# Fitting a nanobody to an IS110 family transposase

How do you grip a surface that is partly greasy, partly polar and bordered by charge? This site on an IS110 family transposase from Desulfobacteraceae offers strands bearing methionine, isoleucine and serine, with arginines, lysines and a few acids nearby. A binder has to cover the nonpolar parts while finding partners for the polar groups it takes away from water.

Target sequence: MEKNNITIGMDLGDQSHIVVVLDKTGEEIEMGSIRNTENSLRKFFSRYKSPTVAIEAGTHSPWISRLLNEIGCTVYVGNPRKLRIIWDSYEKSDKRDARILAMVCRVEPRLL

Starting nanobody (VHH): QVQLQESGGGLVQAGGSLRVSCAASGRDISDSNMAWFRQAPGKEREFLAAMFWDRKKFYGDSVRGRFTISRDYAKNSVDLQLDGLRPEDTAVYYCAAGELDGPVSSASSVDYWGQGTQVTVSS

The predicted pose of the binder on its target:
């Protein structure tokens, strides 16, 4: 009896985006690197039913947010200053940042 | 069509190292998302590491810090360096490939599997 509780964090880049997918229990079940194009984003997110997606605010977040909303995702765009403590971690990685966005979105999206 | 052939498995003592290789034919690995999995008897295939088309690398939690994924473009291969091996690392190691812009870190997302290579770690 799987529910529609997929949470996805996406770390935006200029050429590609890193995504981390959490299941309803918050366990990481998939990860990906998606080309920065509308077609590639549509293709990747079509695998999930109405996921909740958290992205970091940036150059591409306005058009990506609109695209993901258009295809049925619930999208939160995070404030980089509210997430500063996460970004100051000792060893930064695009996957870790995407996972943190997904976890925060799942637990308390108002922090984004 | 993509074909994947693993090599480099074998018997090794605990604490030792092995390097397994996955040669791909039918597609340039730079156009694929490549991954390594393993399967111990009676268990499901476990994700170990991925190398995406854009060269980003990801590791499963159980192997982070011990295994290193790399590409050899001249051989069109994706390699996995296995360091600090333990008896619980004994398994068949499988190379996997998935489509661009798709995940490759779950067994259900894999489009192509290799035949596997056995790694056995003795205590």
């Amino acid at each position: 009896m799987e529910k529609n509780n997929i949470t996805i964090g996406m770390d935006l880049g200029d050429q590609s985006h890193i995504v981390v997918v959490l299941d309803k229990t918050g366990e990481e079940i998939e990860m990906g690197s998606i080309r920065n194009t509308e077609n590639s984003l549509r293709k990747f997110f079509s695998r999930y039913k109405s996921p909740t997606v958290a992205i970091e605010a940036g150059t591409h977040s306005p058009w990506i947010s609109r695209l993901l909303n258009e295809i049925g995702c619930t999208v939160y765009v995070g404030n980089p200053r509210k997430l500063r403590i996460i970004w100051d971690s000792y060893e930064k990685s695009d996957k870790r940042d995407a996972r943190i966005l997904a976890m925060v979105c799942r637990v308390e999206p108002r922090l984004l | 069509q993509v074909q994947l052939q693993e090599s480099g498995g074998g018997l090794v003592q605990a604490g030792g190292s092995l390097r397994v290789s996955c040669a791909a034919s039918g597609r340039d690995i730079s156009d694929s998302n490549m991954a390594w999995f393993r399967q111990a008897p009676g268990k499901e295939r476990e994700f170990l590491a991925a190398m995406f088309w854009d060269r980003k690398k990801f590791y499963g939690d159980s192997v982070r810090g011990r295994f290193t994924i790399s590409r050899d473009y001249a051989k069109n291969s994706v390699d996995l360096q296995l360091d600090g091996l333990r008896p619980e690392d004994t398994a068949v190691y499988y190379c996997a490939a998935g489509e661009l812009d798709g995940p490759v870190s779950s067994a259900s997302s894999v489009d192509y599997w290799g035949q596997g290579t056995q790694v056995t770690v003795s205590s």

Numbering runs sequentially along each chain, without an antibody scheme. At the start, the binder's CDR2 loop lies across target Ser16, Ile18 and Met31 to Ser33, while its CDR3 loop reaches target Glu30, Arg35 and the helix carrying Ser40, Lys43 and Arg47.

All structures and binding outcomes here are computed, not measured. Each step mutates the best design so far, the incumbent, and is compared with it.

## 1. L100Q+S109Y

Would dropping L100Q+S109Y mean missing a better binder?

Result: Yes, predicted binding improves, and this becomes the incumbent.

In CDR3, Gln100 hydrogen-bonds to target Arg35, where leucine only packed. Tyr109 rests against target Arg47, which serine hardly reached. An amide and an aromatic ring both suit arginine, so either mutation could be responsible.

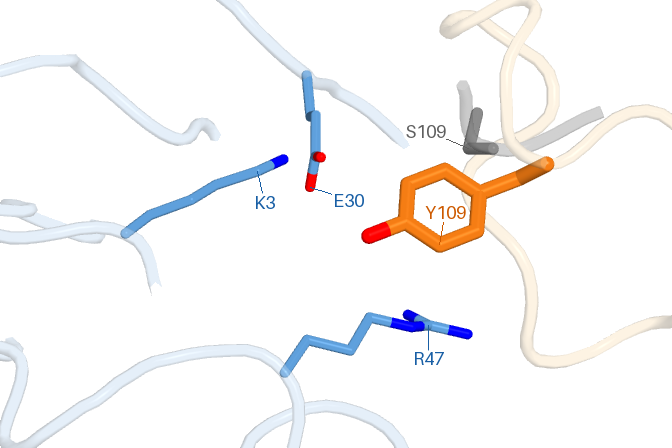
S109Y beside target Lys3, Glu30 and Arg47, with the old side chain gray, the new one orange and target residues blue. Dashes in these pictures mark polar contacts in a single prediction; the text follows the consensus of the predictions, so the two can differ.

## 2. S108E

Would the nanobody hold its target more tightly or more loosely with S108E?

Result: Neither, by prediction, so the incumbent stays.

CDR3's Ser108 has no stable partner. Glutamate forms a salt bridge with target Lys3 but also approaches target Glu30, so attraction and repulsion may cancel.

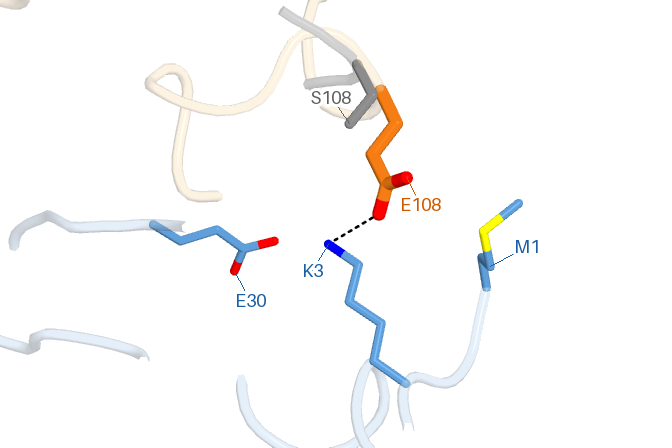
S108E with target Met1, Lys3 and Glu30.

## 3. F58I

What is the predicted effect of F58I?

Result: Negligible. Phe58 stays.

This CDR2 ring touches target Ile18, Met31, Gly32, Ser33 and Lys95. The smaller isoleucine keeps only Met31 and Lys95, but new contacts elsewhere, including binder Phe52 against target Ile18, may compensate.

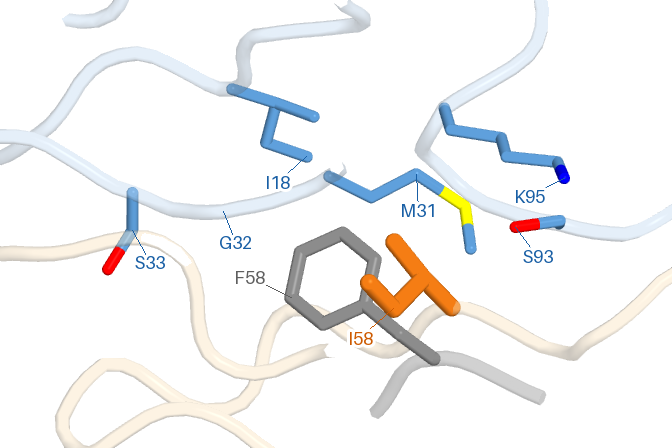
F58I with target Ile18, Met31 to Ser33 and Lys95.

## 4. D54E+Y59L+Y109F

Would skipping D54E+Y59L+Y109F cost us a better binder?

Result: No, skip it; predicted binding falls sharply.

In the incumbent, CDR2's Asp54 hydrogen-bonds to target Ser16 and Ser33, Tyr59 grazes the target, and Tyr109 leans on target Arg47. The variant cannot be placed reliably, so contacts cannot single out a culprit.

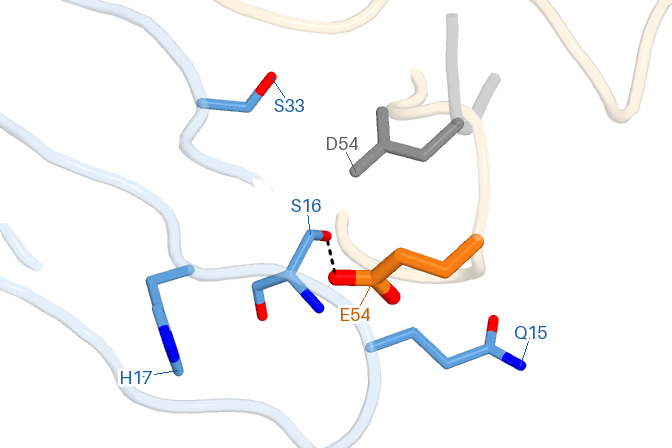
D54E with target Gln15, Ser16, His17 and Ser33.

## 5. S106G

Hypothetically, would S106G help or hurt?

Result: It is predicted to hurt badly, and Ser106 stays.

This CDR3 serine sits against target Glu30. Glycine makes a backbone hydrogen bond there instead, while binder Phe58 loses target Gly32 and Ser33, and binder Asp101 loses its backbone bond to target Arg47. Glycine may loosen the loop, though contacts are also gained and the size of the drop is unexplained.

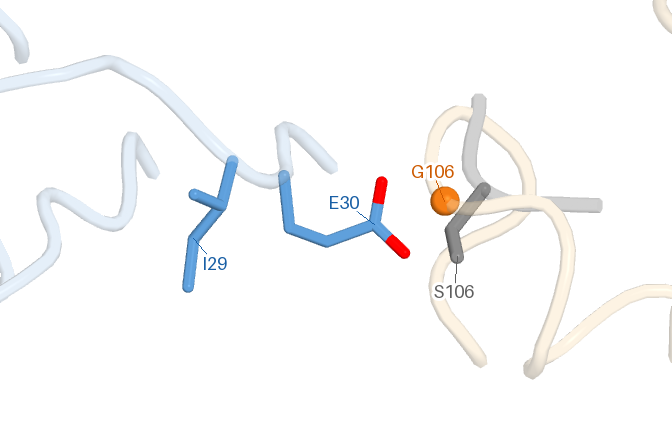
S106G with target Ile29 and Glu30.

## 6. D54E+D101H+S106W

Which word describes modelled binding after D54E+D101H+S106W?

Result: Decline, and a large one. The incumbent stays.

All three side chains grow: Asp54 at the target's serines, CDR3's Asp101 at target Ser40 and Lys43, and Ser106 at target Glu30. Crowding or lost negative charge could matter, but there is no dependable structure to check.

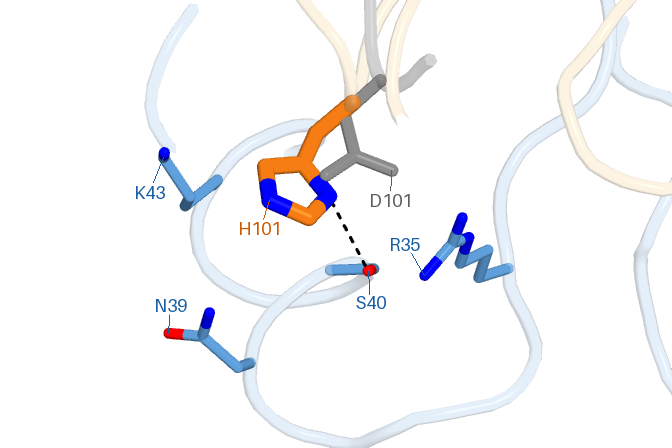
D101H with target Arg35, Asn39, Ser40 and Lys43.

## 7. D54Q

If we leave out D54Q, do we miss an improvement?

Result: No, leave it out; expected binding is far worse.

This mutation alone leaves the binder without a convincing placement. Glutamine can hydrogen-bond, but it is longer than aspartate and neutral. Both variants with glutamate here also fared badly, which suggests that target Ser16 and Ser33 favor aspartate's short reach.

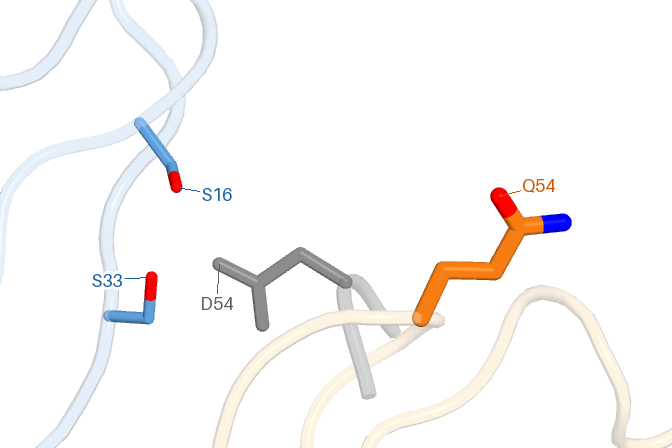
D54Q laid onto the earlier design's pose, with target Ser16 and Ser33.

## 8. F52Y+S105T+S108E

Would F52Y+S105T+S108E strengthen or weaken binding?

Result: It strengthens predicted binding, and all three mutations carry forward.

In CDR2, Tyr52 keeps the ring's packing on target Gly32 and Ser33 and adds a hydrogen bond to the backbone of target Met31. In CDR3, Thr105 preserves serine's packing and hydrogen bond at that methionine, and Glu108 pairs with target Lys3. Binder Asp31 and Asp101 also gain salt bridges to target Arg35. S108E alone was neutral, so the gain probably needs at least one of the others.

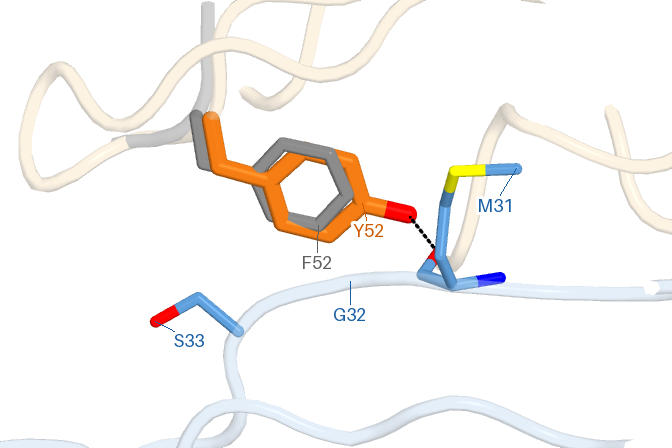
F52Y with target Met31, Gly32 and Ser33.

## 9. Y52I+D101I

What does Y52I+D101I do to predicted binding?

Result: Collapse. Neither mutation is kept.

Isoleucine's side chain cannot replace Tyr52's hydrogen bond to target Met31, or Asp101's polar links to target Arg35 and Ser40. Either loss could explain why no credible complex emerges.

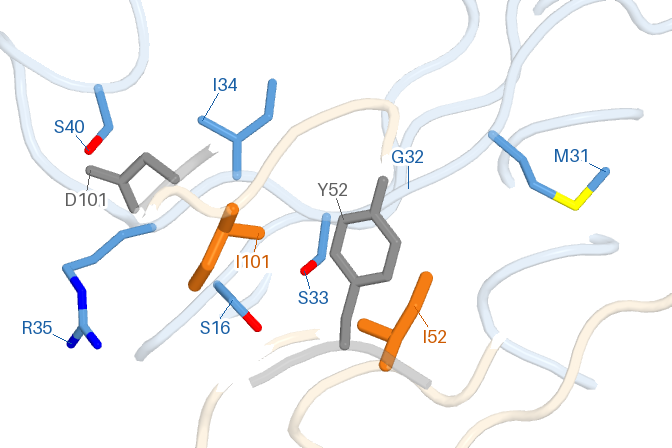
Y52I+D101I with target Met31 to Arg35 and Ser40.

## 10. Y52W+K57G+F58G

Would discarding Y52W+K57G+F58G lose a better binder?

Result: No, discard it; computed binding is much poorer.

Tryptophan enlarges position 52 and removes its hydroxyl. Glycines replace Lys57, whose backbone bonds to target Asp94, and Phe58, which covers target Ile18 and Met31. CDR2 may lose both fit and stiffness, but the structure is too uncertain to tell.

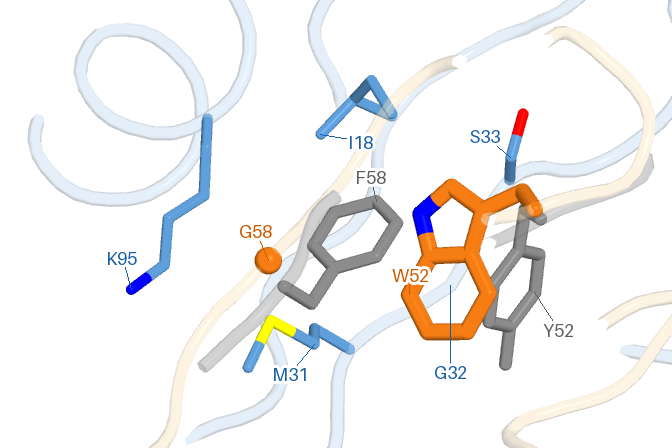
Y52W+F58G with target Ile18, Met31 to Ser33 and Lys95.

## 11. W53F

Would W53F make a worse binder or a better one?

Result: Better, by prediction, and it becomes the incumbent.

CDR2's Trp53 touches target Ser16 and Arg35. Phenylalanine keeps both and adds target Ser33 and Ile34, suggesting that the smaller ring settles closer to the strand. The gain comes despite binder Asp31 losing its salt bridge to target Arg35.

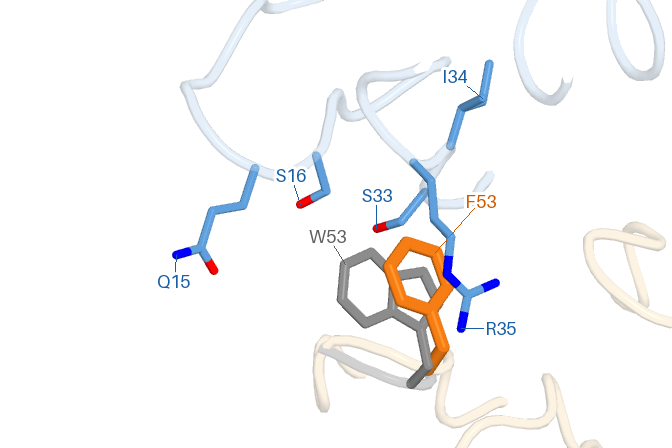
W53F with target Ser16 and Ser33 to Arg35.

## 12. Y52G+F58Y+Q100L

What verdict sums up Y52G+F58Y+Q100L?

Result: Decline, predicted to be steep. The incumbent stays.

Gly52 loses tyrosine's hold on target Met31 to Ser33. Tyr58 trades packing on target Ile18 for a hydrogen bond to target Ser33, and Leu100 lacks Gln100's backbone bond to target Lys43. This step alone cannot separate these effects.

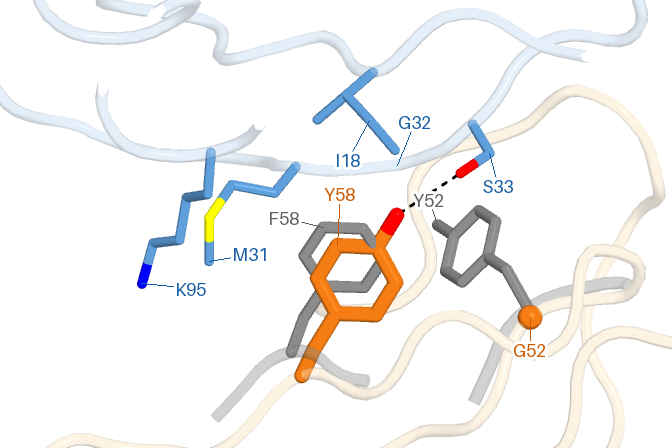
Y52G+F58Y with target Ile18, Met31 to Ser33 and Lys95.

## 13. Q100L+G102R

Would passing over Q100L+G102R mean missing a gain?

Result: No, pass it over; modelled binding declines.

Leu100 lies against target Arg35 but gives up the backbone bond to target Lys43, perhaps because CDR3 shifts. Nearby, Gly102 only brushes target Arg47, and its arginine replacement finds no lasting partner.

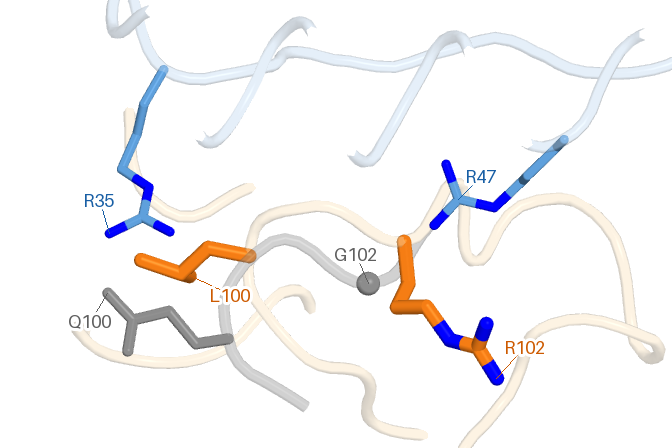
Q100L+G102R with target Arg35 and Arg47, the old binder laid onto the new pose.

## 14. D28T+K56N+G102R

Would D28T+K56N+G102R leave us with a better binder or a worse one?

Result: Worse in the prediction, so none of the three is kept.

CDR1's position 28 has no stable contact either way. In CDR2, Asn56 keeps target Ile18 and bonds to target Ser33, but loses lysine's contact with the oppositely charged target Asp94. Arg102 brings a positive charge near target Arg47. Either electrostatic change might contribute.

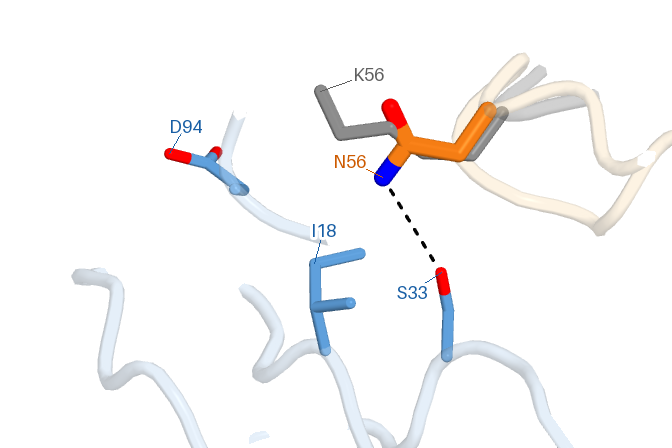
K56N with target Ile18, Ser33 and Asp94.

## 15. G102R

What is the expected effect of G102R alone?

Result: Negligible. Gly102 stays.

Arg102 again approaches target Arg47, but a regained backbone bond from binder Asp101 to that residue may offset the repulsion. The previous two declines therefore probably involve the accompanying mutations. Binder Gln100's bond to target Lys43 disappears here too, so its loss alone cannot explain them.

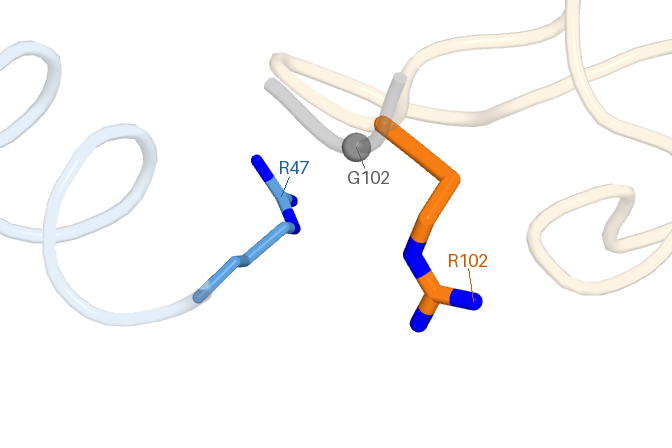
G102R with target Arg47.

## 16. F58Y+Q100L

Would dropping F58Y+Q100L sacrifice a better binder?

Result: No, drop it; predicted binding weakens.

Tyr58 hydrogen-bonds to target Ser33 and the backbone of target Gly32 but leaves target Ile18, while Leu100 makes no consistent contact. Extra hydrogen bonds do not guarantee a gain. Step 12 differs from this variant only by Y52G and falls further, which points to the value of Tyr52.

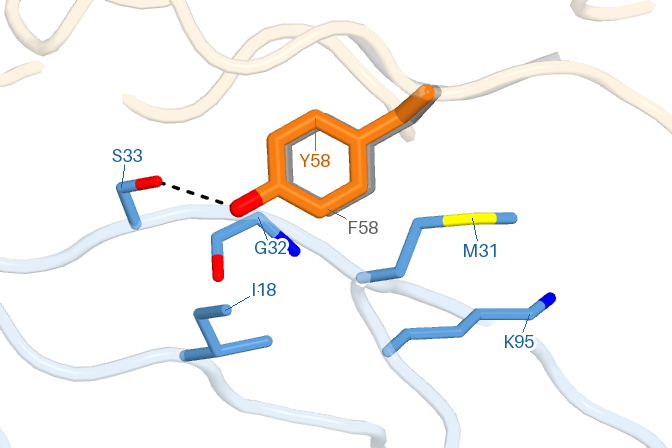
F58Y with target Ile18, Met31 to Ser33 and Lys95.

## What this target wants

The best design comes from step 11 and carries F52Y+W53F+L100Q+S105T+S108E+S109Y. It is predicted to bind far better than the start, with moderate confidence in the modelled interface.

Final sequence: QVQLQESGGGLVQAGGSLRVSCAASGRDISDSNMAWFRQAPGKEREFLAAMYFDRKKFYGDSVRGRFTISRDYAKNSVDLQLDGLRPEDTAVYYCAAGEQDGPVTSAEYVDYWGQGTQVTVSS

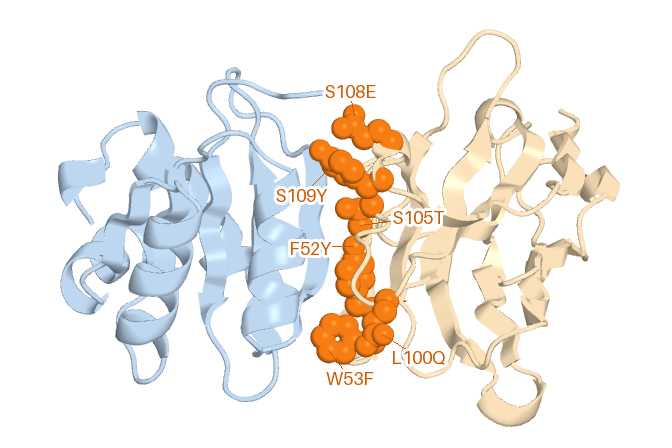
The final complex, with the target pale blue, the binder pale orange and side chains that differ from the start as orange spheres.

The predictions favor an aromatic CDR2 over the target's strands: Tyr52 to pack and bond to the backbone, Phe53 in preference to tryptophan, and a hydrophobic residue at 58, where isoleucine also serves. Beside them, the short, acidic Asp54 suits target Ser16 and Ser33.

In CDR3, they favor Asp101 facing target Arg35 and Ser40, a small hydroxyl side chain at 105 against target Met31, and Ser106. Gln100 and Tyr109 help as a pair, and the evidence for Asp101 also comes only from combined mutations.

The clearest things to avoid are glutamine at 54 and glycine at 52 or 106, with leucine at 100 also suspect. Adding a lone charge at 102 or 108, next to a like charge on the target, brings no predicted benefit.